# Engineering a nanobody against a Chloroflexaceae nucleotidyltransferase domain-containing protein

The target was a nucleotidyltransferase domain-containing protein from a Chloroflexaceae bacterium.

Target sequence: MMVQVQYNFEYILAQNKALRPPLQEQRRARRARYDEARQLARDGAALLKAQFGIERVLLVGSLLHFEQFRLNSNINLAVWGLNSRDYVRAAHALQRFGSDILFDLGMMEQADPYLQMALEIEGLEL

Starting nanobody sequence: QVQLVESGGGLVQAGGSLRLSCAASRSDVSFSLMGWYRQAPGKQRELVADIFSSGRTNYADSVKGRFTIARDNAKNTAYLQMNSLKPEDTAVYYCNAVIEPPSSRALWGQGTQVTVSS

Folding the sequences together gives this model.
């Protein structure tokens, strides 16, 4: 029947449109969030240096490469020279950027030597 | 080699205004962060306001609504507009800046006195 054939074709076209736009939007959302997270990482490093006298900050983890980044990824910063009594205040200051992207702040002096070496090899100096 | 030069401090009556400026001594350096801290006699240095190259700003609760920070990236200069000044704002104000990566050093000005009389 000619009417049934036309109806099925329009249904198939609607399915294809619905599938393609959501996939493209997922990639755009991931890229936008990645770019935002990278800027927040740079701003967070600057804040730590200005307010806490930190000289060296390393970006580590999935934010290093877009292909590893996920929508629920955190910003992982590793630092040297943060006084442990200041840790909570530093972590709190990073979260006050008003983004829903979370920071994880690590003190390099507390990592075992093999982890420190791996992070220094893979990490990005900020 | 890079110095921060502060200006605009002085003596002002309560309720008055001052505008602080902080300029880099070289134009070939970029900053990821510029801002002001203050220290009153017998007190610890505290953040007043800062501004990131991204345009993001932060203010101490005690100055929100009275002070405004801005930056002119072309001039490597930050400005602090201080309105409705109170005697408790009396302090030495220090400019601070963090150089863009890879250098990423924090720099401090020598400070400028702000005195607010009753």
């Amino acid at each position: 029947m000619m009417v049934q054939v036309q109806y099925n074709f329009e249904y198939i076209l609607a399915q294809n449109k619905a599938l393609r736009p959501p996939l493209q939007e997922q990639r755009r959302a991931r890229r936008a969030r990645y770019d935002e997270a990278r800027q927040l990482a740079r701003d967070g490093a600057a804040l730590l240096k200005a307010q806490f006298g930190i000289e060296r900050v390393l970006l580590v983890g999935s934010l290093l490469h877009f292909e590893q980044f996920r929508l629920n990824s955190n910003i992982n910063l590793a630092v040297w020279g943060l006084n442990s009594r200041d840790y909570v205040r530093a972590a709190h200051a990073l979260q006050r950027f008003g983004s829903d992207i979370l920071f994880d702040l690590g003190m390099m002096e507390q990592a075992d030597p093999y982890l420190q070496m791996a992070l220094e090899i893979e990490g990005l100096e900020l | 080699q890079v110095q921060l030069v502060e200006s605009g401090g002085g003596l002002v009556q309560a309720g008055g205004s001052l505008r602080l400026s902080c300029a880099a001594s070289r134009s070939d350096v970029s900053f990821s962060l510029m801002g002001w801290y203050r220290q009153a006699p017998g007190k610890q240095r505290e953040l007043v306001a800062d501004i990131f190259s991204s345009g993001r700003t932060n203010y101490a609760d005690s100055v929100k609504g009275r002070f405004t920070i801005a930056r002119d990236n072309a001039k490597n200069t930050a400005y602090l507009q201080m309105n409705s000044l109170k005697p408790e704002d009396t302090a030495v104000y220090y400019c601070n800046a963090v150089i863009e990566p890879p250098s990423s050093r924090a720099l401090w000005g020598q400070g400028t006195q702000v005195t607010v009389s009753s």

All structures were computed, and each change in binding reflects how a structure prediction model judged that variant's interface, not a measurement.

## The loops along the target helix

The first step, L33M in the binder's CDR1 (numbering is sequential along each chain), was predicted to weaken binding. Binder L33 had rested against A46 on a target helix, whereas the methionine only grazed target A46 and A50. Binder F52 picked up a contact with A46, but the framework residue Y37 lost its contact with target Q51. The flexible methionine may have fitted this surface less snugly than the branched leucine. The starting sequence remained the working design.

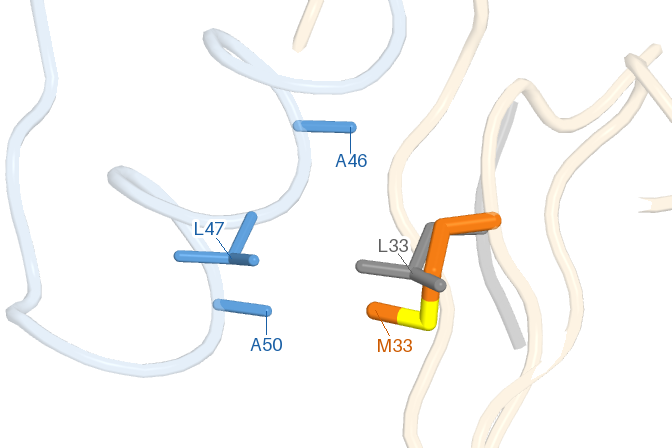
L33M near target A46, L47 and A50, with the old side chain in gray, the new one in orange and target residues in blue. Only one of the repeated predictions is pictured each time, with dashes for its possible hydrogen bonds; the text goes by what most predictions agree on, which may be fewer bonds.

Step 2 combined N96K and S104T in CDR3 and gave a large predicted loss. Binder N96 had lightly touched target A50, while S104 had lain against target K49 and hydrogen-bonded to it through both backbone and side chain. The model could not place the variant reliably, so there were no new contacts to compare. A positive charge near K49 or an extra methyl group at position 104 could have been responsible, but the effects could not be separated. Neither substitution was kept.

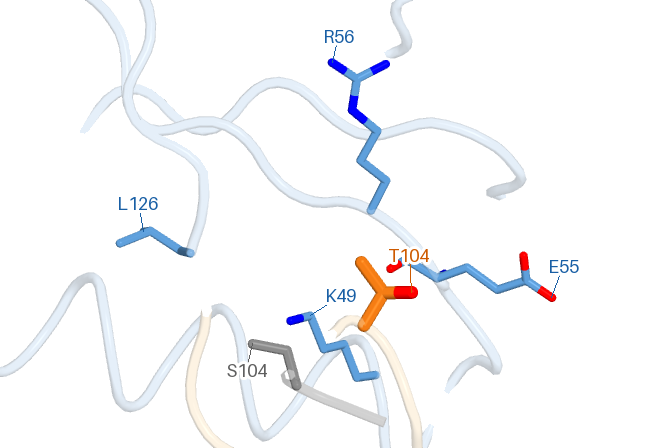
S104T shown with target K49, E55, R56 and L126.

Step 3 paired V29F in CDR1 with S54G in CDR2, and predicted binding was essentially unchanged. Binder position 29 made no consistent contact with either side chain. S54 had touched target Q39 and formed a hydrogen bond to target D43, and glycine gave up these interactions. The contacts did not explain why this carried no apparent cost. The working design retained V29 and S54.

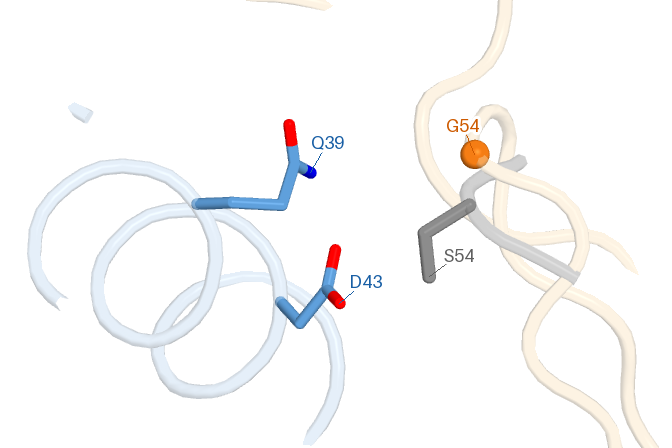
S54G beside target Q39 and D43.

## Binder position 33 and target A50

In step 4, L33Y in CDR1 and P102T in CDR3 were together predicted to strengthen binding. Where the leucine had met target A46, the tyrosine lay against target A50. Alanine's small side chain leaves room for a flat ring to approach a helix, which may have favored the exchange. Binder T102 brushed target K49, whereas the proline had made no lasting contact.

Elsewhere, binder F52 reached target A46, binder S53 hydrogen-bonded to target Q39, and binder R105 met target E55. In return, binder Y37 left Q51, V98 left A46, and S104 lost a hydrogen bond to K49. The gain could not be assigned to either substitution alone, and both entered the working design.

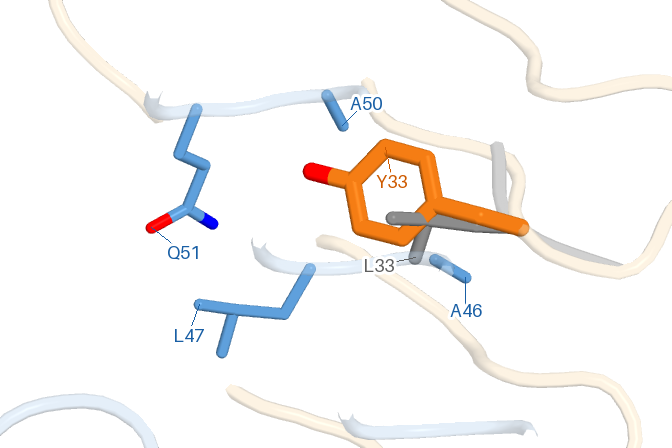
L33Y shown with target A46, L47, A50 and Q51.

Step 5 introduced Y33M along with N58Y in CDR2, and the variant was expected to be a much weaker binder. The methionine still contacted target A50, and binder Y58 leaned on target R96, which the asparagine had hardly reached. The backbone of binder T102 gained a hydrogen bond to target K49, while binder R56 lost its bond to the backbone of target F97. Removal of the ring at position 33 was a plausible cause, but so was a disturbance of CDR2 by the bulky Y58. The pair was discarded.

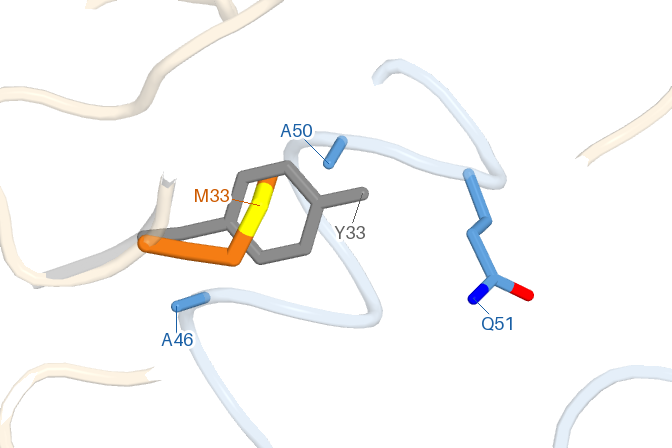
Y33M near target A46, A50 and Q51.

Step 6, Y33F together with N96H in CDR3, brought a predicted loss. Phenylalanine preserved the ring contact with target A50, and binder H96 replaced a glancing contact with a hydrogen bond to the A50 backbone. Binder A106, however, no longer touched A50. Either the tyrosine hydroxyl was useful in a way the contacts did not reveal, or the histidine may have crowded this small patch. The working design kept Y33 and N96.

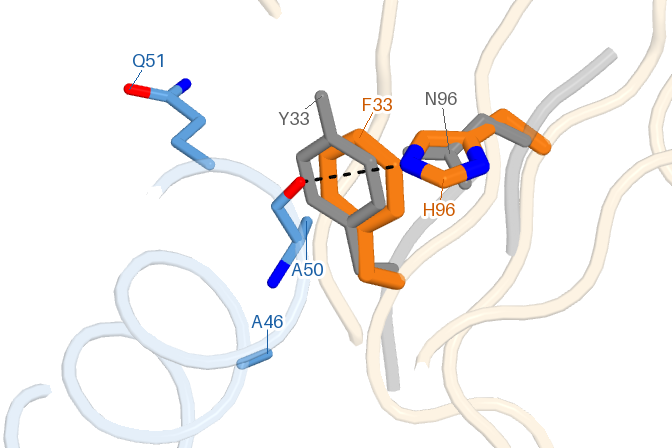
Y33F and N96H around target A46, A50 and Q51.

Step 7 tested Y33N alone, which by the model made the nanobody far less likely to bind. The tyrosine had covered target A50, and with asparagine no dependable arrangement of the complex emerged. A short polar amide was probably a poor replacement for a broad ring over a nonpolar surface. Y33 stayed in place.

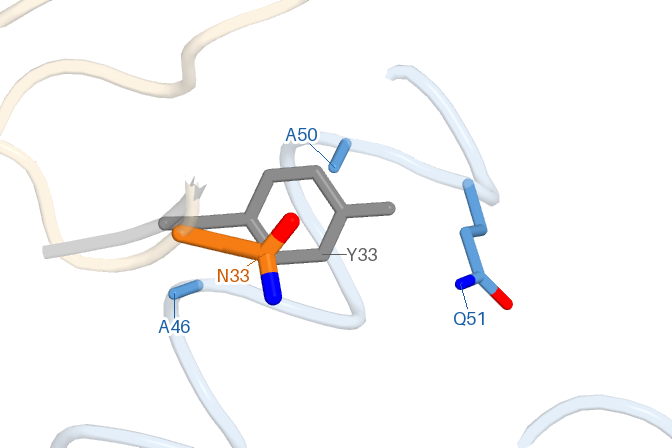
Y33N with target A46, A50 and Q51, the variant superimposed on the earlier design's pose.

## The tip of CDR3 and the neighbors of position 33

Step 8 made the CDR3 substitution P101Y and produced a predicted gain. In the working design, P101 had no stable contact with the target. The tyrosine hydrogen-bonded to target R42 and rested against the target's terminal residue, L126, showing how one side chain can serve both a polar and a nonpolar partner.

Further along the loop, the backbone of binder T102 bonded to target K49, and binder S103 gained a contact with target R56 and a backbone hydrogen bond to target E125. Binder A106 lost its contact with target A50. Removing proline's backbone constraint may have helped the loop settle against the target. Y101 was carried forward.

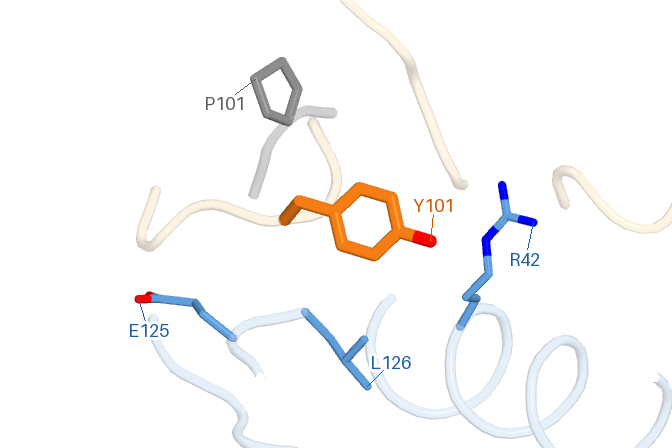
P101Y with target R42, E125 and L126, the old binder superimposed on the new pose.

M34W in CDR1, the substitution of step 9, was predicted to strengthen binding. Neither methionine nor tryptophan made a persistent contact with the target, and the only new interaction was a hydrogen bond from binder S53 to target D43. The effect was therefore presumably indirect. This position usually points into the nanobody core, where a larger side chain could adjust how the neighboring loops are presented. W34 joined the working design.

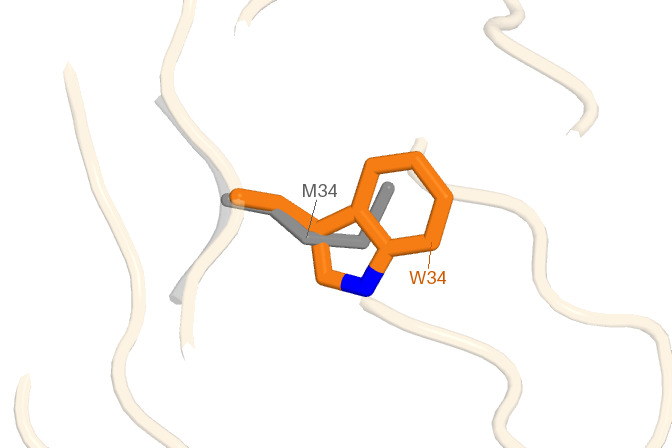
M34W, with no target residue near enough to be drawn.

Step 10 placed S32K in CDR1, at a large predicted cost to binding. The serine had only skimmed target A46. The lysine lay across target A45 and A46 and hydrogen-bonded to the backbone of target L126, but it also brought its positive charge close to target K49. Binder S53 and the S54 backbone lost their hydrogen bonds to target D43, and the S103 backbone lost its bond to target E125. Repulsion and added bulk probably outweighed the new contacts, and S32 was retained.

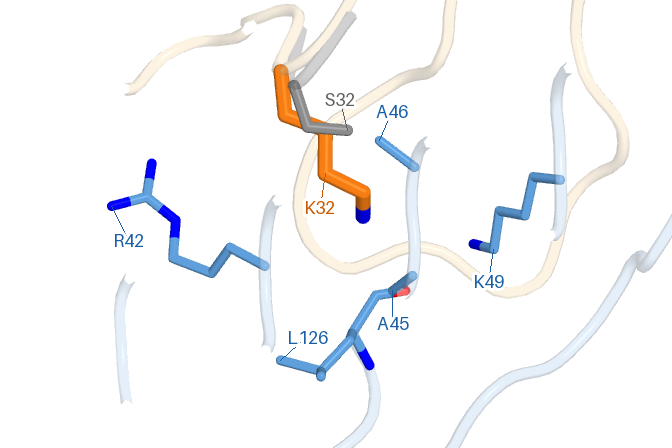
S32K among target R42, A45, A46, K49 and L126.

## The nonpolar center and its polar rim

With F52H in CDR2, step 11 yielded a variant expected to bind much more weakly. Binder F52 had spanned target D43, A46, L47 and F97, whereas histidine reached only D43 and F97. The hydrogen bonds from binder S53 and the S54 backbone to D43 also disappeared. Binder D50 gained a hydrogen bond to target Q51, N96 bonded to the target A50 backbone, and V98 met target A46, but these did not compensate. The smaller, more polar ring apparently could not fill this largely hydrophobic site, so F52 stayed.

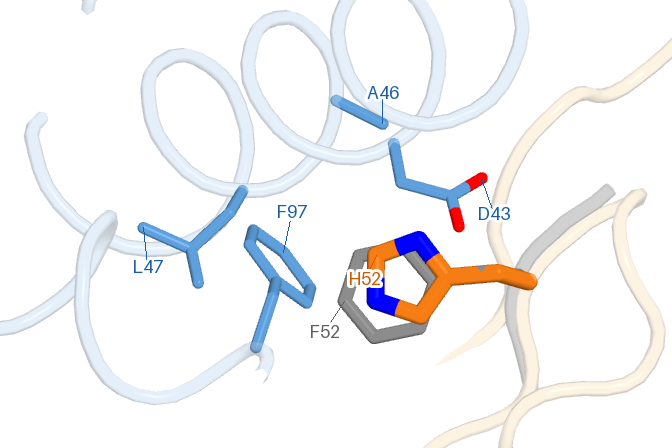
F52H shown with target D43, A46, L47 and F97.

Step 12, V98I in CDR3, left predicted binding about where it was. Isoleucine sat against target K49 and A50 just as valine had, although binder F52 lost its contact with target F97. The site seemed to tolerate a slightly larger branched side chain without benefiting from it. The working design kept V98.

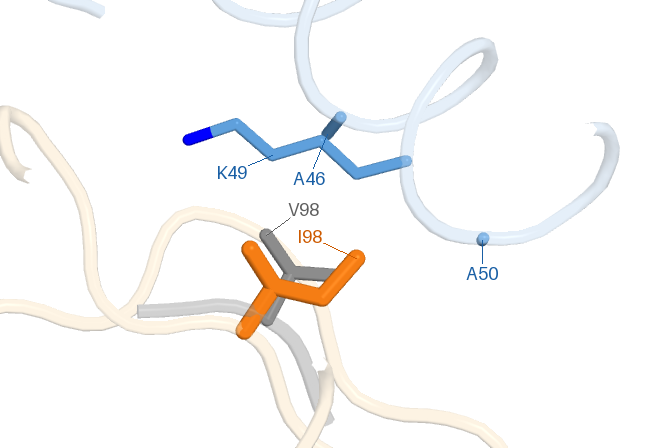
V98I beside target A46, K49 and A50.

In step 13, D50E in CDR2 made the nanobody neither more nor less likely to bind, by the model. The aspartate had scarcely reached target Q51, and the longer glutamate formed a hydrogen bond to it. Such a bond replaces interactions with water and restrains a flexible side chain, which may explain the lack of net benefit. The substitution was not adopted.

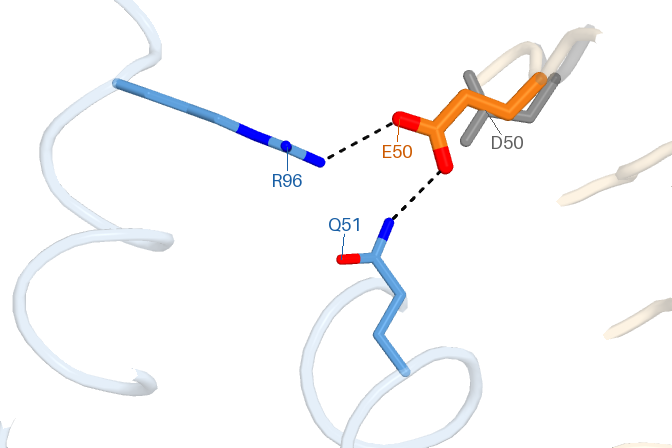
D50E near target Q51 and R96.

Step 14 combined V98D and E100Y in CDR3 and was predicted to weaken binding severely. Binder V98 had contacted target K49 and A50, and binder E100 had formed a salt bridge with target R42. The model found no trustworthy placement for the variant. One substitution put a charge in place of a nonpolar contact and the other removed a complementary charge, so either or both could have done the damage. Both were dropped.

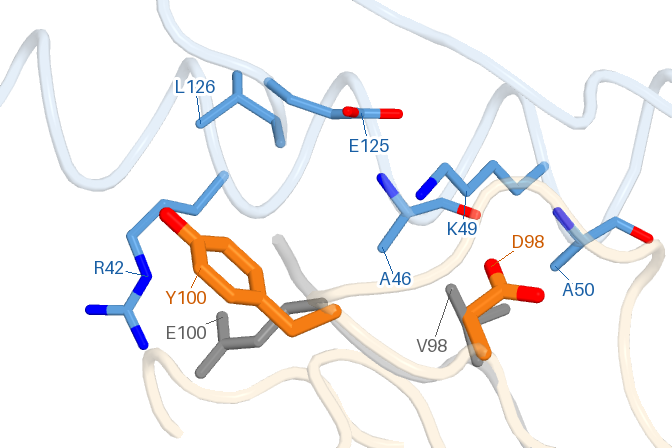
V98D and E100Y with target R42, A46, K49, A50, E125 and L126, the variant superimposed on the earlier design's pose.

Step 15, S54N in CDR2, resulted in a predicted loss. Asparagine kept the contact with target Q39 and a side-chain hydrogen bond to target D43, but the backbone hydrogen bond to D43 was gone. New packing between binder Y101 and target R42 did not offset the change. Because glycine had been tolerated here in step 3, albeit in an earlier design and alongside V29F, small size may have mattered more than the serine hydroxyl. S54 was kept.

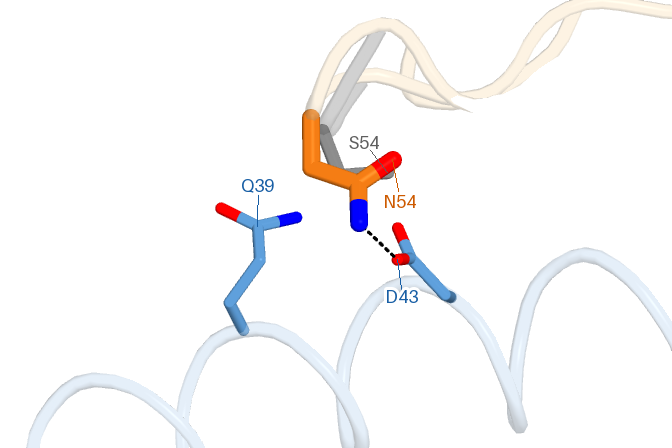
S54N beside target Q39 and D43.

Step 16 introduced Y33R in CDR1, and the variant was far less likely to bind, by the model. By this stage binder Y33 lay over both target A46 and A50, and with arginine the complex could not be modelled with confidence. Those alanines offered nothing to balance a positive charge, and nearby target K49 may have repelled it. The working design was left as it was.

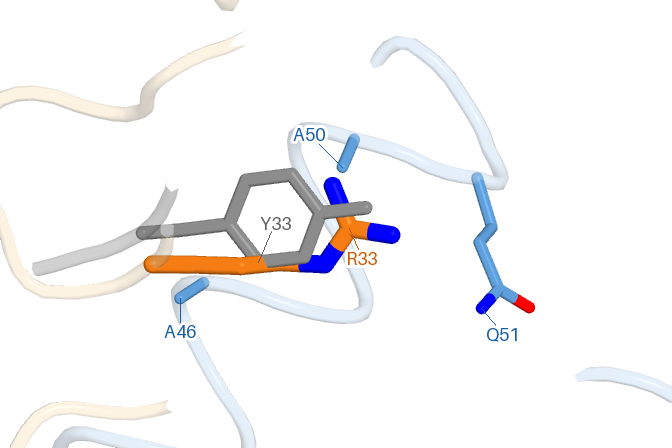
Y33R with target A46, A50 and Q51, the variant superimposed on the earlier design's pose.

## The interface as a whole

The best design carried L33Y, M34W, P101Y and P102T. It was expected to be a much stronger binder than the starting nanobody, and its interface was predicted with confidence.

Final nanobody sequence: QVQLVESGGGLVQAGGSLRLSCAASRSDVSFSYWGWYRQAPGKQRELVADIFSSGRTNYADSVKGRFTIARDNAKNTAYLQMNSLKPEDTAVYYCNAVIEYTSSRALWGQGTQVTVSS

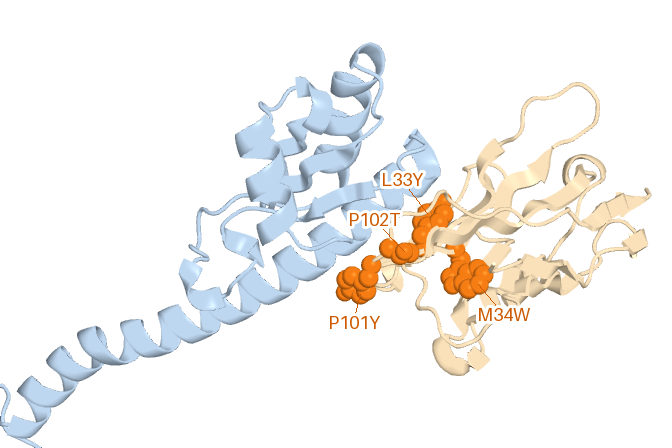
The whole final complex, with the target in pale blue, the binder in pale orange and the side chains that differ from the start as orange spheres.

The predictions favored a binder that covered the nonpolar face of the target helix with uncharged side chains. Tyrosine at binder position 33 lay over target A46 and A50, phenylalanine at 52 bridged the helix and target F97, and valine or isoleucine at 98 met target K49 and A50. Tryptophan at 34 appeared to help indirectly.

Around this center, they favored matched polar partners. In CDR2, the compact S53 and S54 hydrogen-bonded to target D43, while binder R56 formed a salt bridge with D43 and contacted target F97. In CDR3, E100 paired with target R42, and Y101 reached both R42 and target L126. Binder residues 102 to 104 made backbone hydrogen bonds with target K49, E125 and E55, and binder R105 formed a salt bridge with E55. Several of these residues were never varied alone, so their individual worth remained uncertain.

The predictions disfavored methionine, asparagine or arginine at binder position 33, histidine at 52, the larger asparagine at 54, and a long, positively charged side chain at 32 beside target K49. They also disfavored the paired changes that placed a charge at 96 or 98. In the model, an added hydrogen bond was of little use when it came at the expense of the central packing or the bonds around target D43.